# Fitting a helical minibinder to the loops of a DUF2846 protein

The surface covered in this run was a patch of loops and adjoining strands on a DUF2846 domain-containing protein from Alphaproteobacteria. It was rich in glycine and other small residues, with a few larger side chains among them.

The target sequence was: MRVSSIAVLLMLGLAACEGSNVAMAPPGQDIAGKQFAPPPPGMGAVYFVNPSTASPVLNVTANGQEIGRLGTQTWMRTELAAGPYTLRCRGGGSANAMNMEIAPGNIRYVDVQMLPGQYVCSIRETDPGSGQAAVMSGSRAAQY

The 78-residue minibinder started as: VSHHKSLEQQVRDRLNAQRDEINKKRNNPEFRRDSAEHYRQLQQQYRRLQQKAKKGKSSKKDKVKALEARAMAELLQQ

Predicted structure:
């Protein structure tokens, strides 16, 4: 049984009321991602986290491939084949990028938010403690 | 403006730091589209947080989010 049967009725109301400005993943996917499970063999996992409030929608790509959209206090997890990546954020009429080399078994945390005082998106790797805290306090955004 | 102020003033000061950058972009079409969508979403967020407050369920974090949504929406308006 998944949390979705009974808790979905309660959780849907609360998730919708958090003021998310992006589509939300089903509650079961939120719970699963909060387990920080290791990635499949040959792959790494990347958590993209936006712990900020009053955020515009920020689009994230990896090597040009659409990962998803982050809004206020949301996160998403994607699993990527090991290798080099250019990660890019875009939103508020701005864009930025970072490079990351992903090794098999890696669980990496990438902070994606508007820079204070600049209205320009920032994308940078953060430590696992900060990343996991942002995931636990946030909600999982739907991905494509 | 004294140094550590009300929560509302601290929120407003932090968000107003973005004013100059926003003003530089006001005529950019991509910014206008993105900011208009952001404004609509802030209004929805504010409405939901006010409903939560009416039900007596608003936390201190919820009150901060509401202040931030209002201040950011005001900053994005002409």
């Amino acid at each position: 049984m998944r949390v979705s049967s009974i808790a979905v009725l309660l959780m849907l109301g609360l998730a919708a009321c958090e003021g998310s400005n992006v589509a939300m993943a089903p509650p079961g996917q939120d719970i699963a991602g909060k387990q920080f499970a290791p990635p499949p063999p040959g792959m790494g996992a990347v958590y993209f986290v936006n712990p900020s409030t009053a955020s515009p929608v920020l689009n994230v790509t990896a090597n040009g491939q659409e990962i998803g959209r982050l809004g206020t206090q949301t996160w998403m997890r994607t699993e990527l084949a090991a290798g080099p990546y250019t990660l890019r954020c875009r939103g508020g009429g701005s864009a930025n990028a970072m490079n990351m080399e992903i090794a098999p078994g890696n669980i990496r945390y990438v902070d994606v938010q508007m820079l204070p005082g600049q209205y320009v998106c920032s994308i940078r790797e953060t430590d696992p403690g900060s990343g996991q805290a942002a995931v636990m306090s946030g909600s999982r955004a739907a991905q494509y | 403006v004294s140094h550590h102020k009300s929560l509302e003033q601290q929120v407003r000061d932090r968000l107003n730091a973005q004013r100059d950058e926003i003003n530089k972009k006001r005529n950019n079409p991509e910014f206008r589209r993105d900011s208009a969508e952001h404004y609509r979403q802030l209004q929805q967020q504010y409405r939901r947080l006010q409903q939560k407050a009416k039900k007596g369920k608003s936390s201190k974090k919820d009150k901060v989010k509401a202040l931030e949504a209002r201040a950011m929406a005001e900053l994005l308006q002409q």

All structures and outcomes here were computed rather than measured, with each effect resting on the score a structure prediction model gave the interface. At each step, a script made substitutions in the incumbent, the best binder so far, and the variant was compared with it.

## Helix 3 and the loop after helix 1

The first step, His38Leu in helix 3, was inferior by the score. It exchanged a polar ring capable of hydrogen bonding for a purely aliphatic side chain. Neither the starting design nor the variant could be placed reliably on the target, so no contact explained the difference.

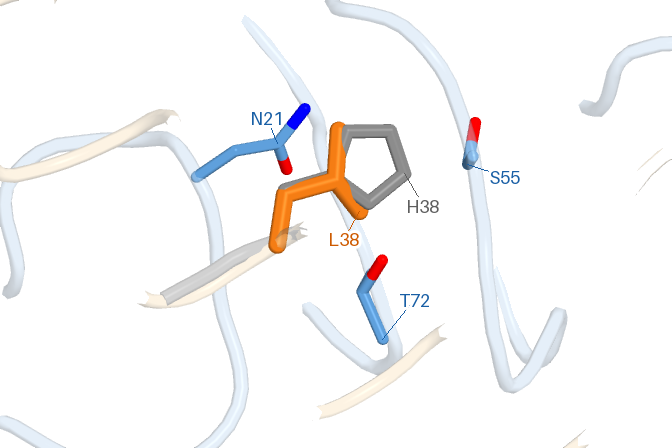
His38Leu, with the old binder overlaid on the new pose, showing the old side chain in gray, the new one in orange and target Asn21, Ser55 and Thr72 in blue. In every panel, a dashed line is a polar contact in that particular model; the description keeps to bonds found in a majority of the models.

Glu30Leu, in the same helix, left the score essentially unchanged. A negative charge was gone, but the binder still had no settled position, so the step said little about what this site needed. The starting design remained the incumbent.

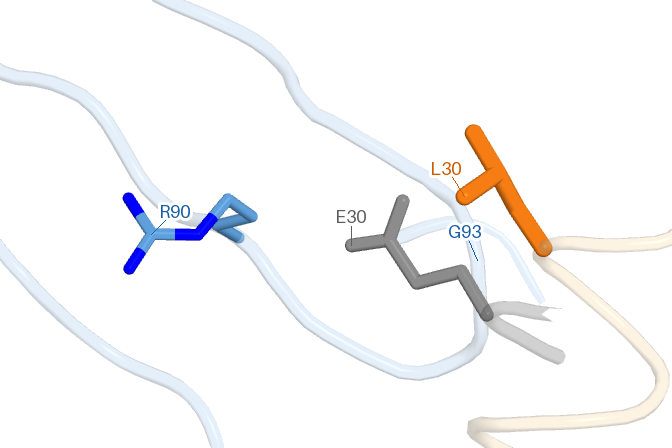
Glu30Leu beside target Arg90 and Gly93.

Leu15Tyr+Gln41His was predicted to stabilize the complex greatly and became the incumbent. A defined binding mode appeared: binder Tyr15, in the loop after helix 1, rested on target Pro116, while binder His41, in helix 3, lay against target Asn21 and hydrogen-bonded to target Thr72. Aromatic rings pair well with proline, and histidine suits a polar patch. Either substitution could have helped fix the pose, and their contributions were not separated.

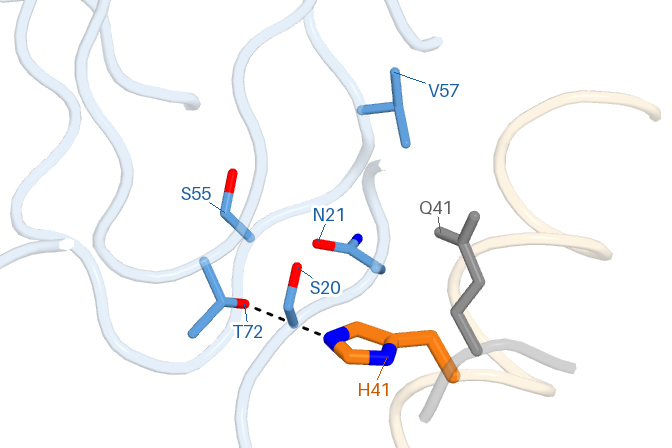
Gln41His among target Ser20, Asn21, Ser55, Val57 and Thr72.

Ala17Pro, in the same binder loop, was computed to be favorable and was carried forward. Alanine had made no consistent contact, whereas proline sat against target Gly117. Elsewhere, binder Glu21 met target Val120, binder Lys25 hydrogen-bonded to the backbone of target Gly92, and binder His41 reached target Ser20, although binder Ser35 left target Tyr119. Proline restricts the backbone, so it may have organized the loop as well as adding a contact.

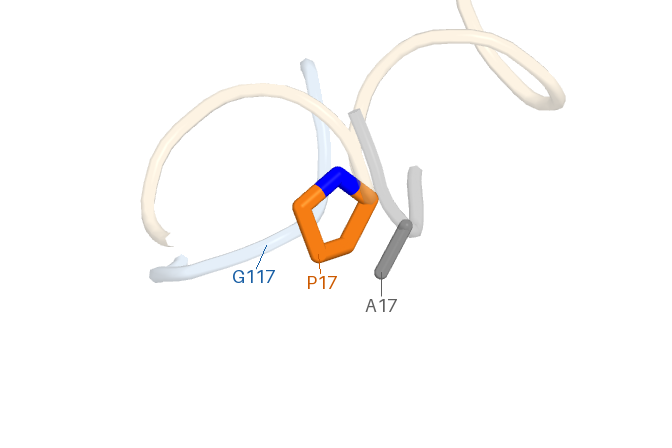
Ala17Pro next to target Gly117.

## The faces of helices 3 and 4

Pro17Ala+Glu68Thr was far inferior by the score. In the incumbent, Pro17 had touched target Gly117 and Glu68, in helix 4, had hydrogen-bonded to target Thr53; the variant could no longer be docked with confidence. Restoring alanine simply recreated the previous incumbent with Glu68Thr added, and that design had held a pose. This implicated Glu68Thr, perhaps because threonine was too short to reach the same partner and less suited to a helix.

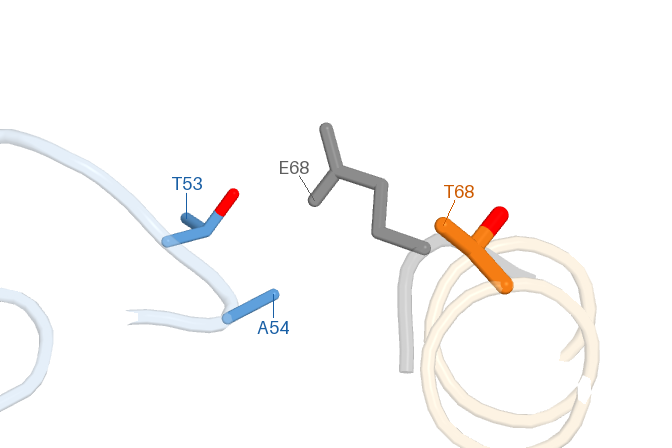
Glu68Thr near target Thr53 and Ala54, with the variant overlaid on the earlier pose.

Asp34Gln, in helix 3, was computed to be strongly unfavorable. Aspartate had nestled against target Gly92 and hydrogen-bonded to the backbone of target Gly92 and Gly93. Glutamine kept those bonds but lost the close packing, while binder Lys25 and Phe31 picked up contacts with the same glycines. A longer, neutral side chain may have fitted this exposed backbone poorly, though the contacts hardly accounted for so large a penalty.

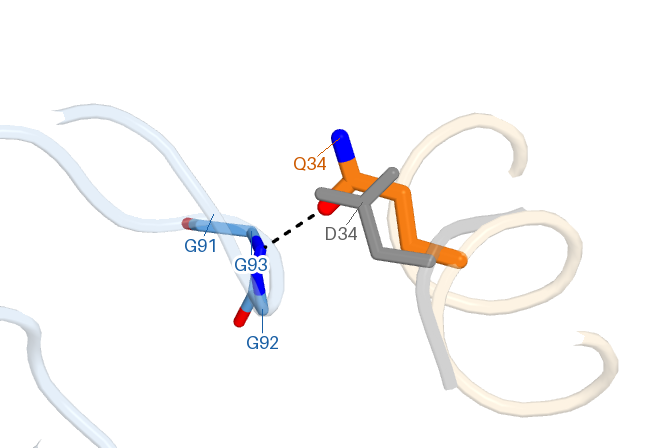
Asp34Gln against target Gly91, Gly92 and Gly93.

Next came Phe31Pro+Met72Glu, which was predicted to destabilize the complex severely. Binder Phe31 in helix 3 and Met72 in helix 4 had both leaned on target Tyr119, and without them no dependable pose remained. Proline removed an aromatic ring and could have distorted the helix, while glutamate put a charge where a nonpolar chain had been. Either might have been enough.

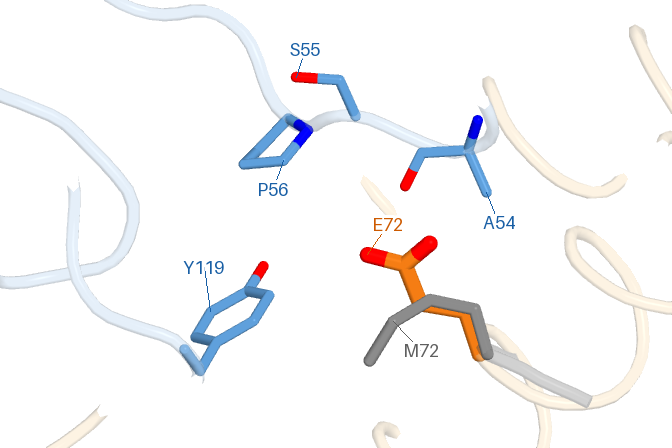
Met72Glu with target Ala54, Ser55, Pro56 and Tyr119, the variant superimposed on the earlier pose.

By the score, Glu30Lys was inferior. Binder Glu30 had formed a salt bridge with target Arg90 and lain against target Gly93, whereas lysine found no steady partner. Reversing the charge presumably replaced attraction to the arginine with repulsion. The earlier indifference to leucine here was consistent with that reading, since the starting design had no established pose in which to lose a salt bridge.

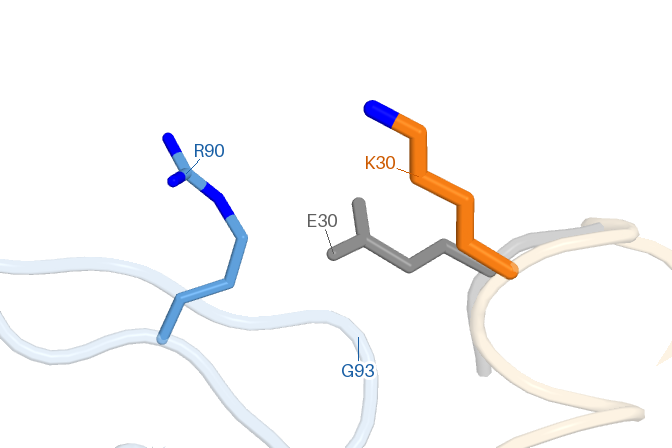
Glu30Lys with target Arg90 and Gly93.

## The flanks of the site and helix 2

Tyr15Phe was computed to be neutral, and tyrosine stayed. In this incumbent the loop's ring lay on target Ala54, and phenylalanine did the same. The hydrogen bond from binder Lys25 to the backbone of target Gly92 disappeared without evident cost. The tyrosine hydroxyl therefore seemed dispensable, with the ring supplying the contact.

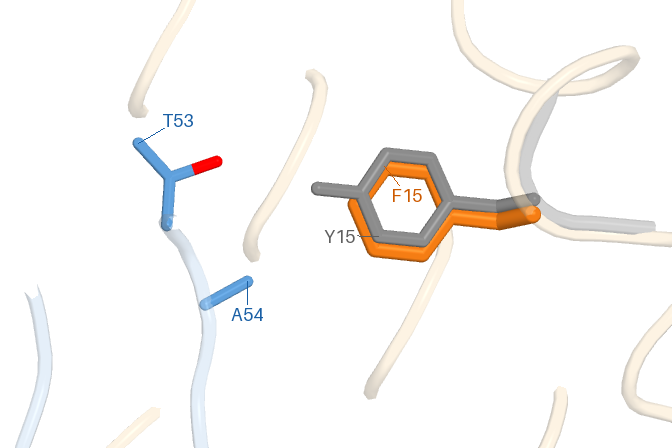
Tyr15Phe beside target Thr53 and Ala54.

Arg48Lys, farther along helix 3, also scored level with the incumbent and was not retained. Arginine had rested against target Glu18, while lysine only grazed target Glu18 and Gly19. Close packing at this edge apparently mattered little, although the step did not test whether the positive charge was needed.

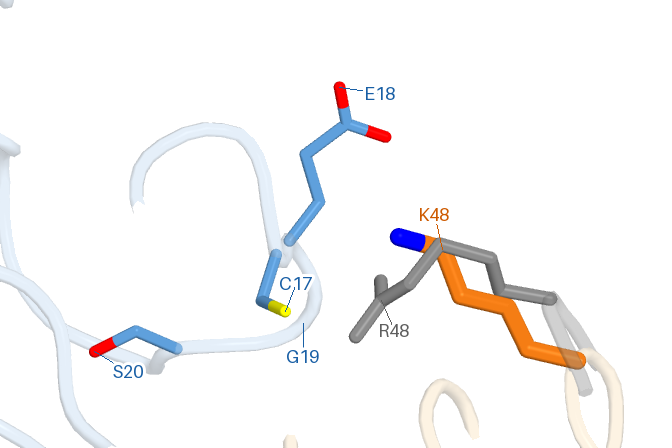
Arg48Lys near target Cys17, Glu18, Gly19 and Ser20.

Ile22Phe, in helix 2, was far superior by the score and became the incumbent. Isoleucine had contacted only target Tyr119, whereas phenylalanine covered target Gln118 as well. Its neighbors rearranged: binder Lys25 moved its backbone hydrogen bond from target Gly92 to target Gln118, binder Phe31 gained target Gly92, and binder Ser35 returned to target Tyr119. Contacts with target Val120 and Ser20 were given up. The larger side chain plausibly seated the binder more snugly around the target tyrosine.

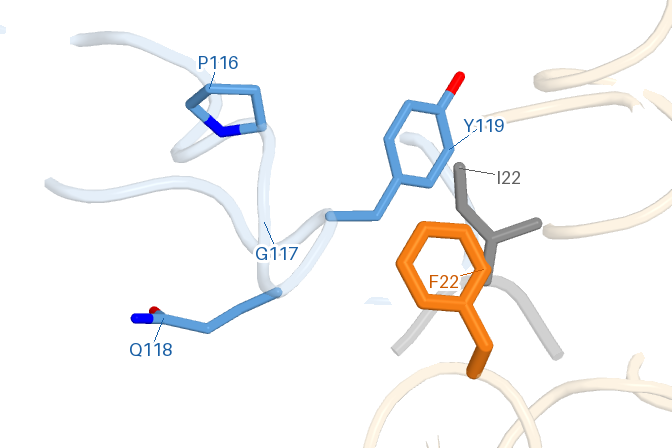
Ile22Phe alongside target Pro116, Gly117, Gln118 and Tyr119.

## Around target Gly92 and Tyr119

Asp34Ser was predicted to destabilize the complex. Serine still lay against target Gly92 but no longer hydrogen-bonded to its backbone. This complemented the glutamine result, in which the bonds survived and the packing went. Of the three residues tried at binder position 34, only aspartate provided both, probably through its combination of length and a charged hydrogen-bond acceptor.

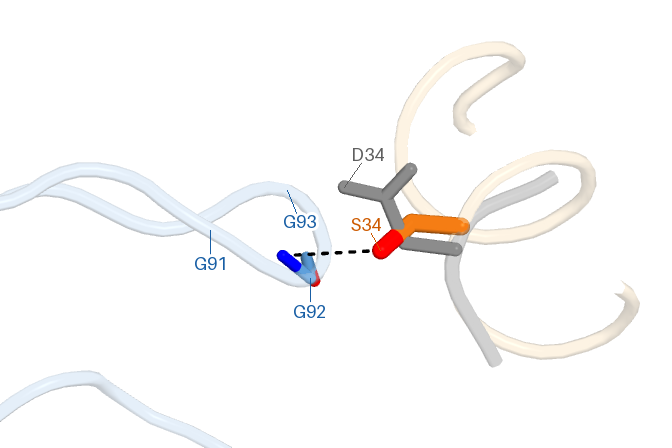
Asp34Ser facing target Gly91, Gly92 and Gly93.

Leu75Phe, near the end of helix 4, was computed to be highly unfavorable. Leucine had merely brushed target Pro116, and phenylalanine made equally faint contact with target Pro116 and Gly117. Binder His41 even gained a hydrogen bond to target Thr72. These contacts did not explain the drop; the bulkier ring may have disturbed the binder's own packing.

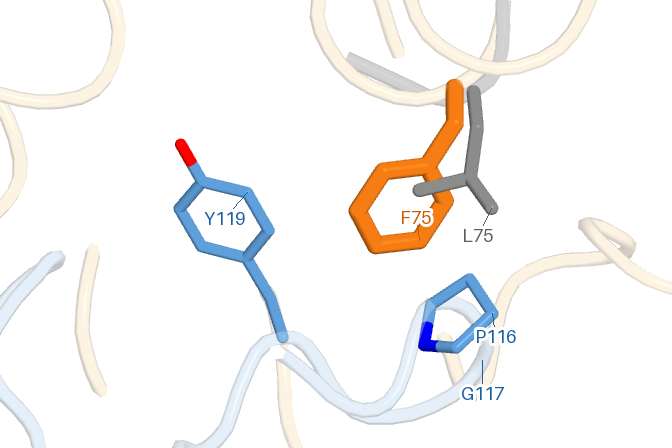
Leu75Phe near target Pro116, Gly117 and Tyr119.

One residue along, Leu76Ile made no appreciable difference to the score, so leucine was kept. Both isomers sat against target Tyr119. The contact seemed to tolerate a change in branching when size and nonpolar character were preserved.

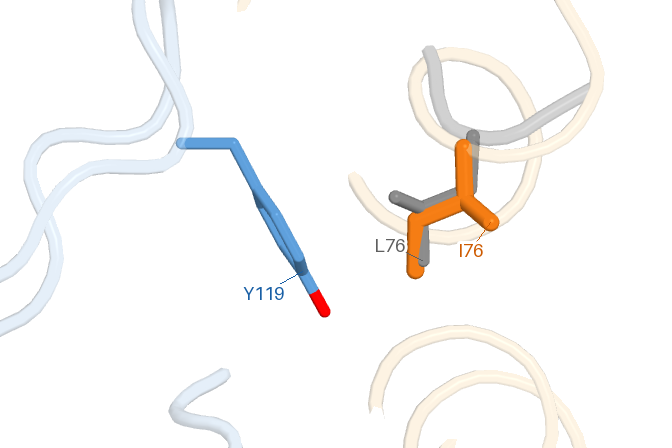
Leu76Ile beside target Tyr119.

Phe22Met was predicted to leave the complex about as stable as before, and the incumbent stood. Methionine held on to target Tyr119 but not target Gln118, while binder His38 gained a hydrogen bond to the backbone of target Ser55. An aromatic ring was thus not essential at binder position 22. Phenylalanine and methionine both reach farther than isoleucine and lack its branch next to the backbone, which may have been their shared advantage.

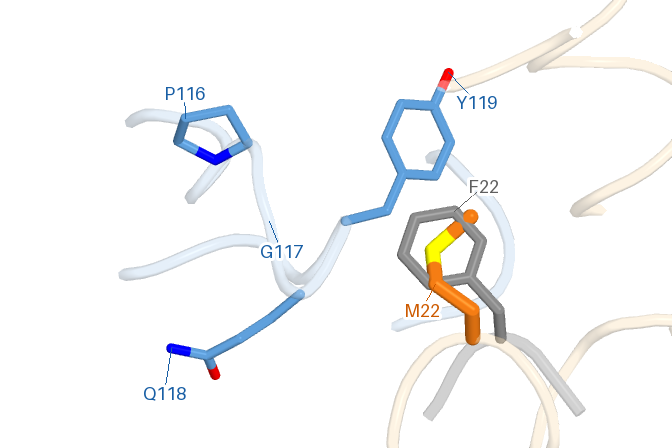
Phe22Met with target Pro116, Gly117, Gln118 and Tyr119.

The pair Phe31Tyr+Asp34Ser proved far inferior by the score. Binder Phe31 had bridged target Gly92 and Tyr119, with binder Asp34 bonded to the backbone of that glycine, but the variant had no reliable placement. Asp34Ser alone had cost less and preserved the pose, so the further damage pointed to Phe31Tyr, at least in this combination. Its added hydroxyl may have lacked room or a polar partner.

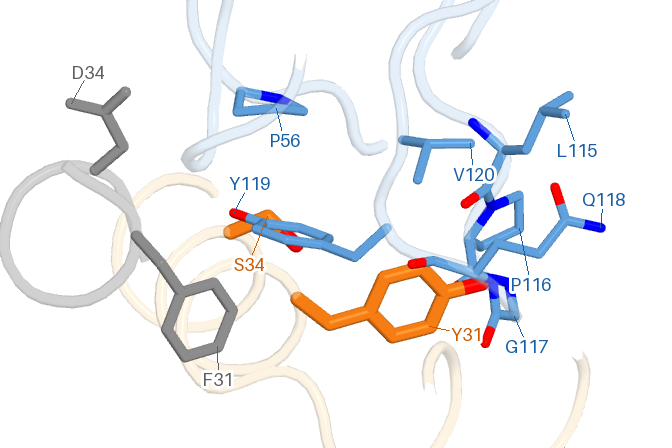
Phe31Tyr+Asp34Ser overlaid on the earlier pose, with target Pro56 and the target segment from Leu115 to Val120.

## Along the target segment from Pro116 to Tyr119

Arg14Glu+Pro17Ala was computed to be very unfavorable. Binder Arg14, in helix 1, had only skimmed target Pro116, as binder Pro17 by then did target Gly117, and neither replacement kept a steady contact. Binder Gln18 also lost its main-chain hydrogen bond to target Gly117, and binder Met72 left target Ala54; a bond gained between binder His41 and target Thr72 did not compensate. The loop's register may have slipped, but the charge reversal and the loss of proline could not be disentangled.

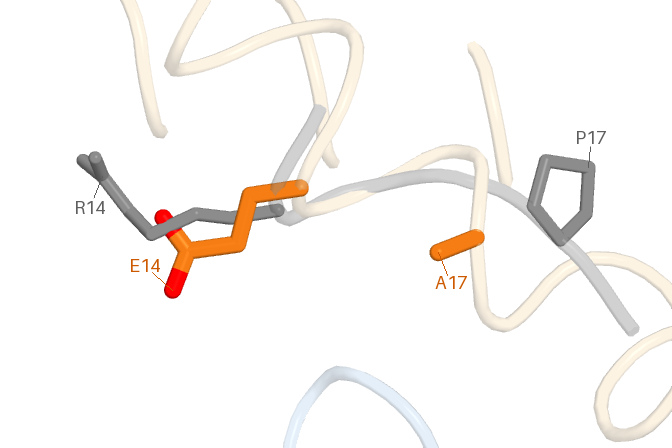
Arg14Glu+Pro17Ala, with the old binder overlaid on the new pose and no target residue near enough to draw.

Gln18Met, in that same loop, was predicted to destabilize the complex markedly. Glutamine had lain along target Gly117 and Gln118, its main chain bonded to that of the glycine. Methionine shifted to target Pro116 and Gly117, and the bond was lost. Binder Tyr15 moved from target Pro116 to Ala54, and binder Lys25 and Ser35 lost their respective links to target Gln118 and Tyr119, although binder His38 gained a bond to the backbone of target Ser55. The glutamine side chain seemed to help position the loop for backbone pairing.

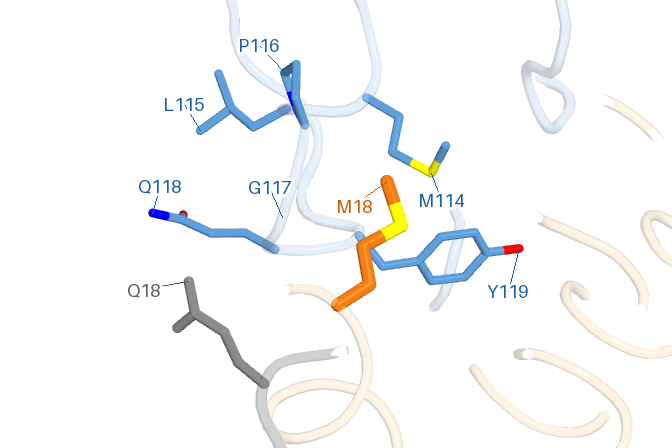
Gln18Met along target Met114 to Tyr119, with the old binder superimposed on the new pose.

Leu76Gln, in helix 4, was far inferior by the score. Leucine had pressed against target Tyr119, and with glutamine the binder lost its defined position altogether. Since isoleucine had been tolerated, the likeliest cause was a polar amide where the target's aromatic ring favored a hydrocarbon neighbor.

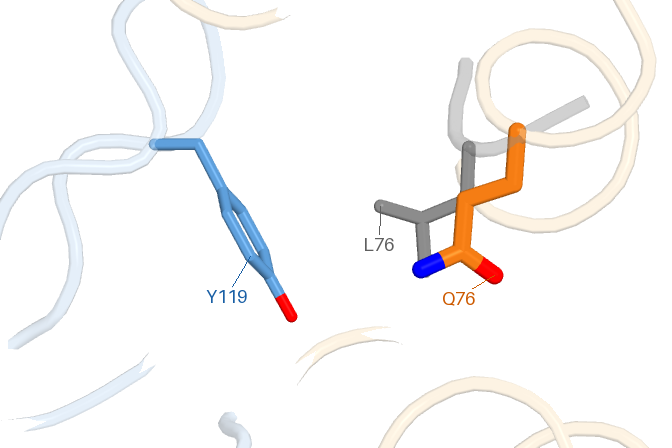
Leu76Gln by target Tyr119, with the variant overlaid on the earlier pose.

## The interface as a whole

The best design carried Leu15Tyr+Ala17Pro+Ile22Phe+Gln41His. It was far superior to the start by the score and had a confidently predicted interface.

Its sequence was: VSHHKSLEQQVRDRYNPQRDEFNKKRNNPEFRRDSAEHYRHLQQQYRRLQQKAKKGKSSKKDKVKALEARAMAELLQQ

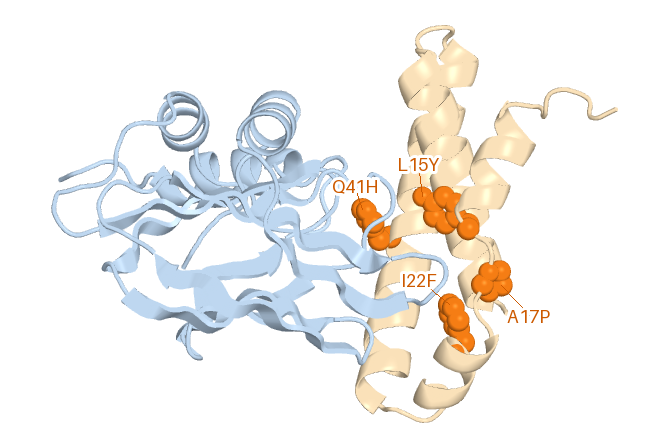
The final complex, with the target in pale blue, the binder in pale orange and the side chains that differ from the start as orange spheres.

Above all, the predictions favored a largely nonpolar collar around target Tyr119, built from binder Phe22, Phe31, Met72 and Leu76 and completed by Ser35 and His38. Position 22 did best with phenylalanine or methionine, and position 76 with leucine or isoleucine. In the adjoining binder loop, they favored an aromatic ring at 15, proline at 17 and glutamine at 18, whose backbone paired with target Gly117.

Around that center, the favored contacts were mostly polar: binder Glu30 opposite target Arg90, binder Asp34 on the backbone of target Gly92, and binder Glu68 bonded to target Thr53. Binder His41 lay on target Asn21, though its contribution was never isolated. The predictions argued against polar or charged replacements for the collar's hydrophobic residues, a positive charge at 30, a longer or shorter substitute for Asp34, and a bulky ring at 75.